Researcher: Let's start with the surface our binder covers. The target is orotate phosphoribosyltransferase from an archaeon, an enzyme of pyrimidine synthesis, and the binder is a 64-residue minibinder with three helices. Here are the two chains.
Target sequence: MNHRERLLELLKSKSLEVRPVTLSSGRTSDYYMDCKRVTLSPEGAYLTASLMLEIIQPDVLAVGGLTLGADPIVSSISVLSHIQGRGLAALIVRKEPKKHGTMSYVEGPALESGAKVAVVEDVVTSGASLLKAIDRIATAGYQPVQALTILDRREGGKEAIESRGFKLQALFTREDLNINKPKK
Starting binder, our first working design: QPPRELTPEEIEAYRQLLRRFAEAEEESARNGGPAITEEEVEEVVALDEIADLDDEELTELARQ

Here is the predicted structure of the unmutated complex.
């Protein structure tokens, strides 16, 4: 079983919770995904980092993402990159700015101005969280160059992210989970 | 500003945006181009910034 197949197996067994969601007009979704049950596990953290490192561009100096879902992902990538002889910094993007005069959103080591950053998420739905992280990393003086996620739910987030000029690279989509599509 | 609960009107607006985004993604797959406006993206980002929920929690709430 390759790394991708094993990570999918872990996500389906440990992170995926199938639930019917009923709206006044009908069902729109029948599952919830808590990737942290996998990304905070030893094997899941390793597999996620390994697969993402395969697609992160060679000139990227850091990985960043919005707290909390991205935190284990960026940390695991940073550690594994060091073991592999590369050395990517990890950046944690806050939801609220620091209570300092400068109101900084980005935690992590200081990098050179214009440092290229891959921006990550655990799950993309509307794309709002990943776009927020991109904007805050750019405001900090870095250059966001990639958008990555473990799961694209296929609910419009890819379109939103690509409208801002970023290609969303997802390890998995909703179709990989083998969840029945909502009936028309 | 600190996160807060969305009002019922804001939840409904978020629900409509999620529906619009899902339709636009399907349309873009058929037609090869973006169908979402910059204003729609800005609106969903603004609502997400106000909310005290993560994306999955907010999506779950909006689907009720």
């Amino acid at each position: 079983m390759n790394h991708r197949e094993r990570l999918l197996e872990l996500l389906k067994s440990k992170s995926l919770e199938v639930r019917p969601v009923t709206l006044s007009s009908g069902r729109t979704s029948d599952y919830y995904m808590d990737c942290k049950r996998v990304t905070l596990s030893p094997e899941g953290a390793y597999l996620t980092a390994s697969l993402m490192l395969e697609i992160i561009q060679p000139d990227v100096l850091a990985v960043g993402g919005l707290t909390l879902g991205a935190d284990p992902i960026v940390s695991s990538i940073s550690v594994l990159s060091h073991i592999q002889g590369r050395g990517l910094a990890a950046l944690i993007v806050r939801k609220e700015p620091k209570k300092h005069g400068t109101m900084s959103y980005v935690e992590g080591p200081a990098l050179e101005s214009g440092a290229k950053v891959a921006v990550v998420e655990d799950v993309v739905t509307s794309g709002a969280s990943l776009l927020k992280a991109i904007d805050r990393i750019a405001t900090a003086g870095y250059q966001p160059v990639q958008a990555l996620t473990i799961l694209d739910r296929r609910e419009g987030g890819k379109e939103a992210i690509e409208s801002r000029g970023f290609k969303l690279q997802a390890l998995f989509t909703r179709e990989d989970l083998n969840i029945n599509k909502p009936k028309k | 500003q600190p996160p807060r609960e969305l009002t019922p009107e804001e939840i409904e607006a978020y629900r409509q945006l999620l529906r619009r985004f899902a339709e636009a993604e399907e349309e873009s797959a058929r037609n090869g181009g973006p169908a979402i406006t910059e204003e729609e993206v800005e609106e969903v980002v603004a609502l997400d910034e106000i909310a005290d929920l993560d994306d999955e929690e907010l999506t779950e709430l909006a689907r009720q």
What does that surface offer?

Modeller: Two neighbouring target helices supply much of it. One shows A128, L131, K132 and R136; the other shows G157, E159, A160, S163 and R164. Beside them lie a strand patch with R19, D30, Y32 and M33, and loops carrying S126, R153, R154 and E155. So there are small greasy patches ringed by charge, much of it positive. The binder's helix 1 lies over G156 to A160, helix 2 over A128 to R136, and helix 3 near R19 and Y32. Everything I report, structures and outcomes alike, is calculated from modelled interfaces; none of it has been measured at the bench.

Researcher: The first candidate carries T59L, in helix 3 of the binder. What does T59 do beforehand?

Modeller: It makes no steady contact with the target, although it sits on the helix that faces Y32. With L59, the candidate underperforms the working design in silico, which therefore stays as it is. The model doesn't settle on a reliable placement for this candidate, so there are no new contacts to read. The old contacts don't explain the drop either.

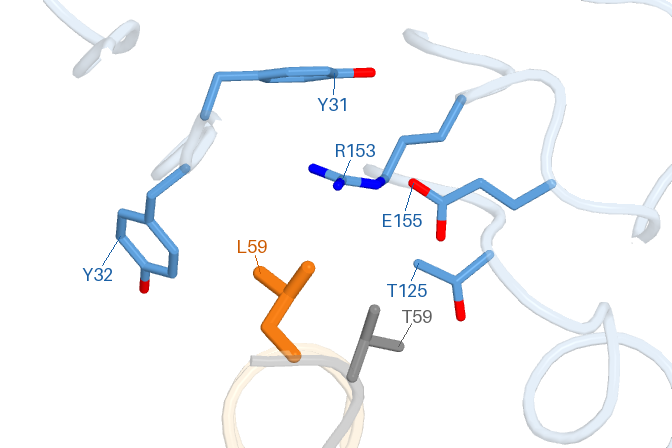
T59L on the binder, with the old side chain in gray, the new one in orange and target residues including Y32, T125, R153 and E155 in blue. Throughout, dashed lines are the polar contacts of just the one model drawn; the text counts only contacts that most of the models share.

Researcher: Next is L18F, in helix 1. What is L18 touching?

Modeller: Very little: it grazes the target's S126 and E155. The modelled interaction gets weaker with F18, and the working design is kept. Again the prediction gives no dependable arrangement at the interface. F is bulkier than L and just as greasy, and its neighbours here are polar, so a poor match is a fair guess, but only a guess.

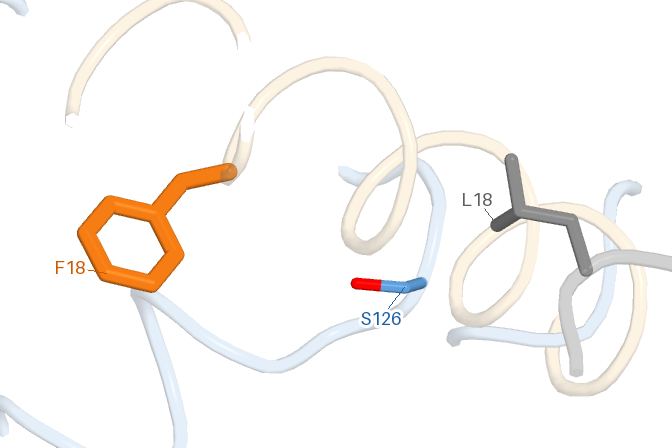
L18F laid onto the earlier design's pose, beside the target's S126.

Researcher: Now V45E, in the middle of helix 2. What would E45 replace?

Modeller: V45 is a greasy contact, resting against the target's A128 and L131. The candidate with E45 is predicted to bind less well than the working design, so V45 stays. No trustworthy set of contacts comes with the swap. The likely reason is polarity: a charged side chain is costly to bury against A128 and L131, even with K132 nearby.

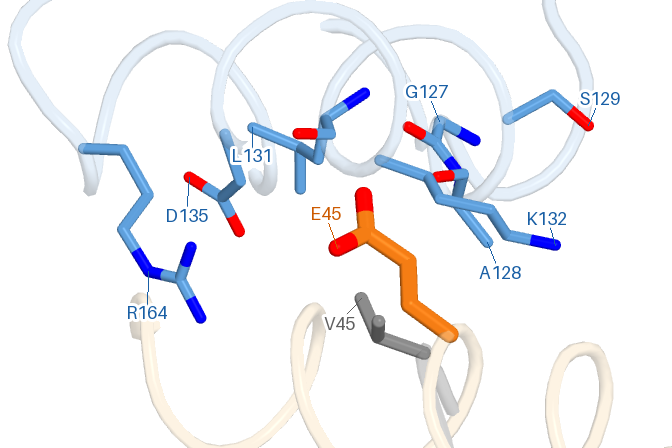
V45E laid onto the earlier pose, near the target's A128, L131 and K132.

Researcher: A22R puts a long, positive side chain on helix 1, where the target shows E155. How does that turn out?

Modeller: A22 itself lies against E155, so opposite charges could in principle meet. Even so, R22 underperforms in silico, and the working design is unchanged. The model can't say with confidence where this candidate sits. Size is one plausible reason, since R is far larger than A and may crowd a close contact.

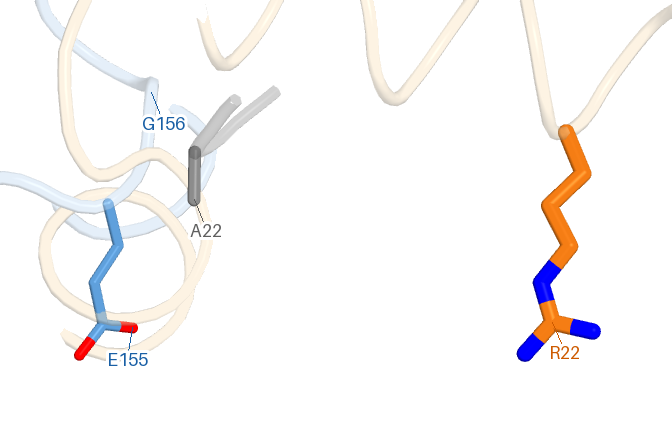
A22R laid onto the earlier pose, near the target's E155 and G156.

Researcher: S28R is similar in spirit, further along helix 1. What is S28 doing?

Modeller: It hydrogen-bonds to the target's E159. Replacing it with R28 makes the modelled interaction weaker, and S28 is retained. The interface isn't resolved well enough to tell whether R28 ever pairs with E159. A small polar residue is already satisfied there, so the extra bulk may cost more than the added charge returns.

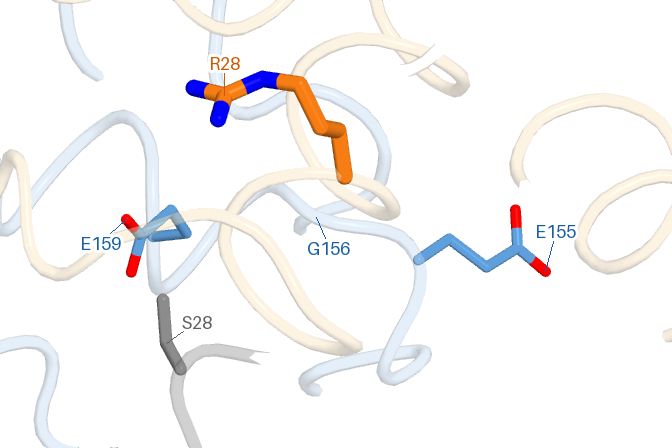
S28R laid onto the earlier pose, near the target's E155, G156 and E159.

Researcher: On to helix 2 and E49W. What does E49 contribute?

Modeller: A salt bridge with the target's R136. W49 comes out behind the working design in the predictions, so E49 remains. Nothing firm can be said about where W49 points. What is certain is that W carries no charge and can't form that salt bridge, which is the likeliest reason for the loss.

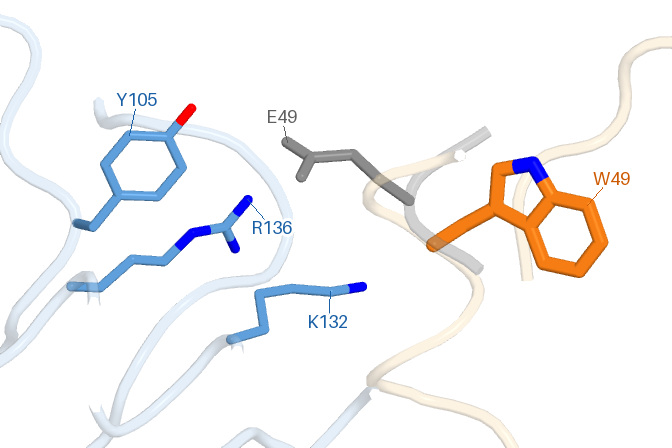
E49W laid onto the earlier pose, near the target's Y105, K132 and R136.

Researcher: I36F keeps a greasy side chain in the loop between helices 1 and 2. Does I36 have a clear role?

Modeller: Yes, it covers part of the target's E159. The predicted interaction weakens with F36, and I36 stays in the working design. The candidate has no well-defined pose to compare. F is larger, flat and aromatic, so it may not fit the space that the branched I fills.

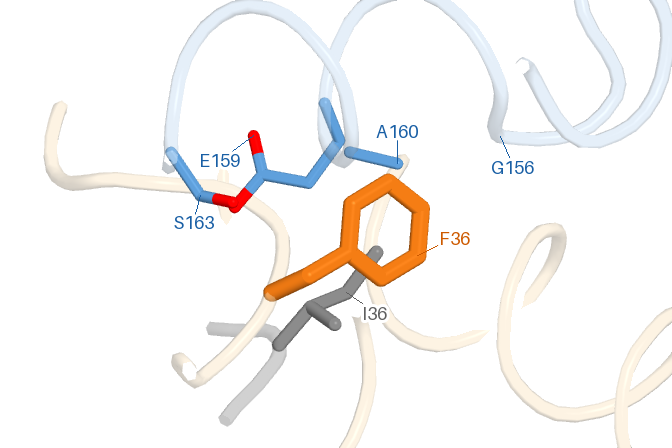
I36F laid onto the earlier pose, near the target's G156, E159, A160 and S163.

Researcher: Back to position 49, now with E49D. The charge stays and the side chain gets shorter. Is that enough?

Modeller: The salt bridge between E49 and the target's R136 is again what's at stake. D49 scores below the working design in silico, and E49 is kept. The contacts it would make aren't predicted reliably. With the charge unchanged, the shorter reach is the natural suspect: D may not get to R136 as E does.

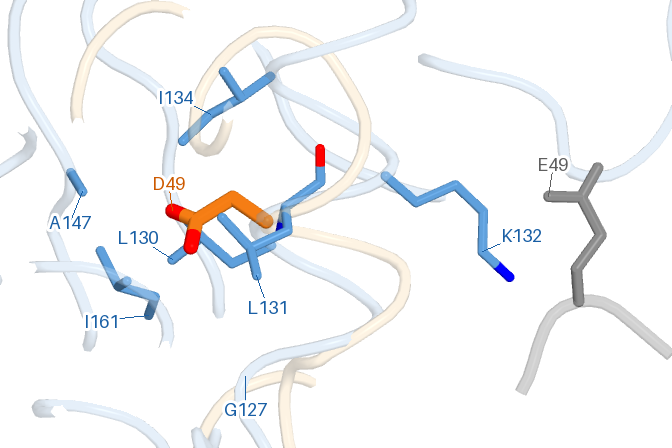
E49D laid onto the earlier pose, near the target's L131 and K132.

Researcher: The next candidate joins two swaps, I36K/D48Q. What do the old residues do?

Modeller: I36 lies against the target's E159. D48, on helix 2, touches A128 and forms a salt bridge with K132. Together the swaps weaken the modelled interaction, and neither is carried forward. There is no confident picture of K36 or Q48, and the pair can't be pulled apart. One inference is that Q48, being neutral, gives up the salt bridge with K132.

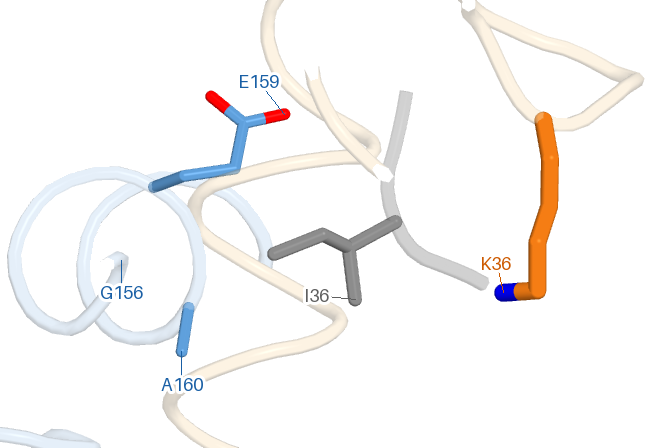
I36K, one of the two swaps, laid onto the earlier pose near the target's G156, E159 and A160.

Researcher: Another pair, V45I/E56Q. One is a slightly larger greasy residue on helix 2, the other a neutral relative of E on helix 3. What changes?

Modeller: Before the swaps, V45 sits on the target's A128 and L131, and E56 lies against Y32. This candidate outperforms the working design by a wide margin in silico and replaces it. I45 keeps both of V45's contacts and adds K132. Q56 keeps Y32, reaches M33, V123 and R153, and hydrogen-bonds to R153 and to the backbone of M33. Elsewhere, the binder's D54 now hydrogen-bonds to Y32, while A22 loses its contact with E155. Broader contact at both positions probably helps, but nothing here says how much each swap contributes.

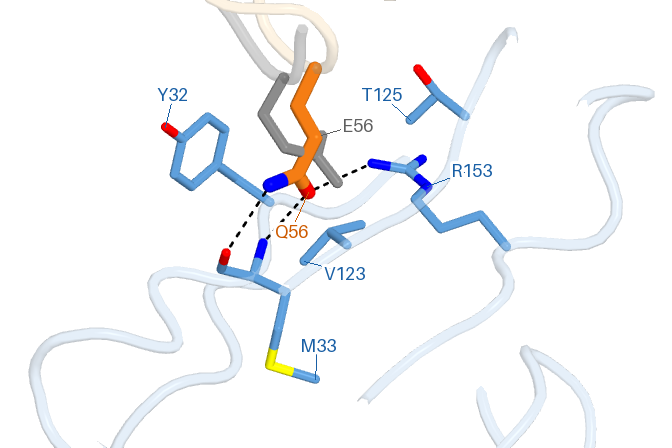
E56Q, one of the two swaps, near the target's Y32, M33, V123 and R153.

Researcher: So I45 and Q56 are now in the working design. Position 18 returns with L18Y. What is L18 touching by this stage?

Modeller: It rests on the target's S126. With Y18 the modelled interaction gets stronger, and the candidate becomes the working design. The local contacts don't account for it, since Y18 only brushes E155. Around it, the binder's F21 moves onto S126 and R63 meets L23, but Y14 loses a hydrogen bond to S126 and E25 loses one to the backbone of G156. E25 also no longer sits close to the like-charged D152. Y does have a polar hydroxyl that F lacks, which may suit this edge better, though F18 was tried in an earlier design.

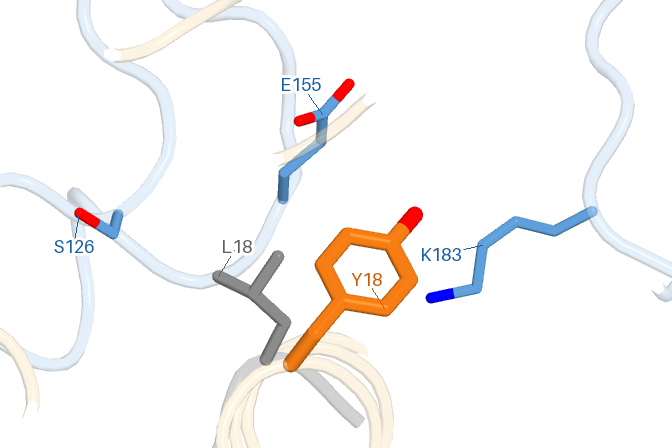
L18Y near the target's S126, E155 and K183.

Researcher: Now E42Y/D48E, both on helix 2. What is being replaced?

Modeller: E42 has only a slight contact with the target's R164. D48 still touches A128 and holds its salt bridge with K132. The candidate falls far behind the working design in the predictions, and both old residues stay. The new side chains can't be placed with confidence. E48 keeps the negative charge, so loss of charge at 48 can't be the cause; its extra length, or the loss of E42's charge near R164, could be, and the pair doesn't tell us which.

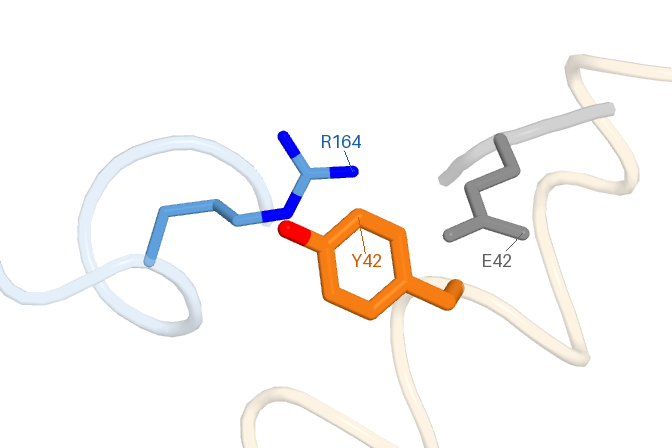
E42Y, one of the two swaps, laid onto the earlier pose near the target's R164.

Researcher: S28E tries the opposite charge to the earlier S28R. What does S28 contact in the current design?

Modeller: It lies against the target's E159. E28 makes the modelled interaction much weaker, so S28 stays. No reliable interface comes with it. Two negative side chains would repel each other here, but R28 also does worse, so the explanation that covers both is size: each is much larger than S.

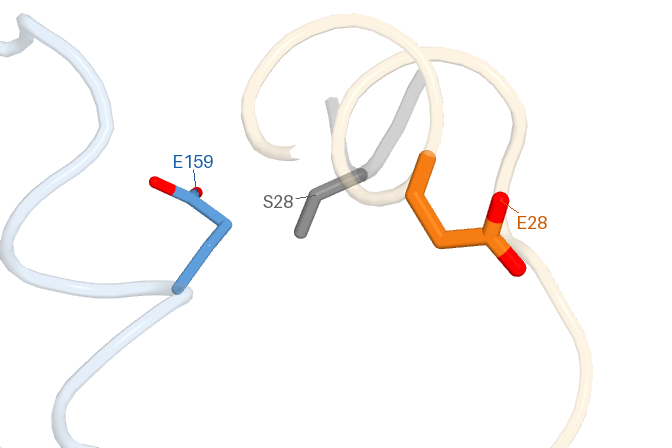
S28E laid onto the earlier pose, near the target's E159.

Researcher: Q1M is right at the start of the chain. Does Q1 reach the target at all?

Modeller: Only just, with a light touch on E96. The candidate with M1 outperforms the working design in silico and takes its place. M1 has the same faint contact with E96, so the swap itself doesn't explain the gain. Away from it, the binder's E25 now rests on G156 and Q56 regains a contact with M33, but what links these to position 1 isn't clear.

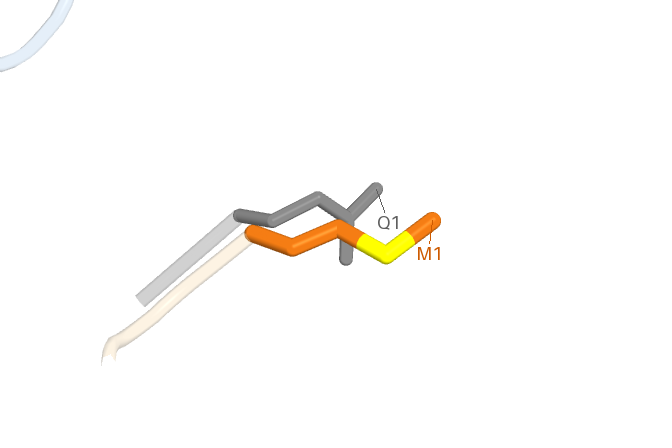
Q1M at the start of the binder, with no target residue close enough to be drawn.

Researcher: With M1 in place, the next candidate is I36L/R63I. What do those two positions hold?

Modeller: I36 covers the target's E159 and A160. R63, near the end of helix 3, forms salt bridges with D30 and E155, although like-charged R153 is close by. This candidate is far weaker in the predictions, and the working design stands. Its new contacts can't be read with any confidence. The clearest likely cost is at 63, where I has no charge to offer D30 and E155, but L36 may share the blame.

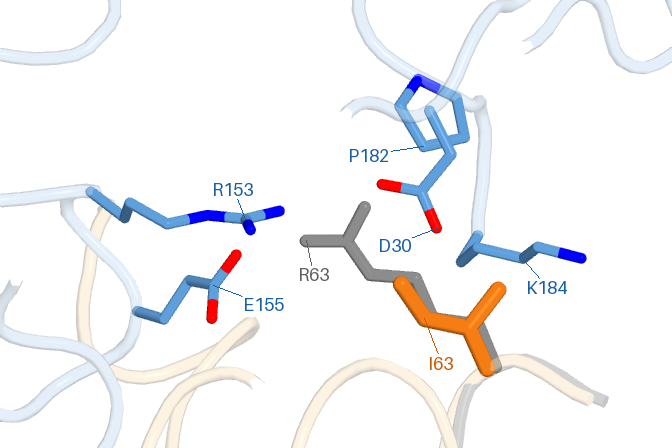
R63I, one of the two swaps, laid onto the earlier pose near the target's D30, R153 and E155.

Researcher: Which design stands at the end, and how does it compare with the start?

Modeller: The one with Q1M, L18Y, V45I and E56Q. It is predicted to bind far better than the starting binder, and its interface is modelled with confidence.
Final binder: MPPRELTPEEIEAYRQLYRRFAEAEEESARNGGPAITEEEVEEVIALDEIADLDDQELTELARQ

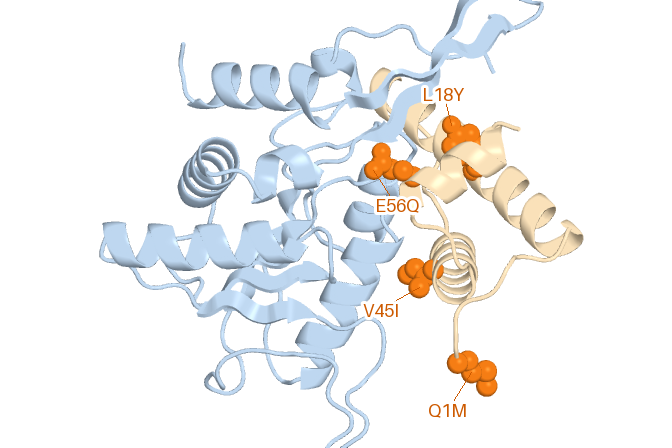
The whole final complex, with the target in pale blue, the binder in pale orange and the side chains that differ from the start as orange spheres.

Researcher: What, then, does this target want from a binder?

Modeller: The predictions favor a greasy, branched residue at 45 over A128 and L131. E45 does worse there, while I45 appears in a much stronger candidate, though alongside Q56. At 36, I is favored over F, and K and L also fail, each with a partner swap.

Around that greasy centre, charges need partners of the right length. E49 suits R136, and in the final model K132 too; neither a shorter acid nor a neutral aromatic replaces it. D48 looks worth keeping opposite K132, and R63 opposite D30 and E155, but those positions were changed only in pairs. E60, which pairs with R19, was never tested.

Position 28 favors a small polar residue beside E159, and long charged side chains of either sign are best avoided. A22 also seems to prefer staying small. At 56, Q makes a rich set of contacts with Y32, M33, V123 and R153, with its share of the credit unsettled. Y18 and M1 are favored too, but the contacts don't say why, so they are weaker guides for a new design.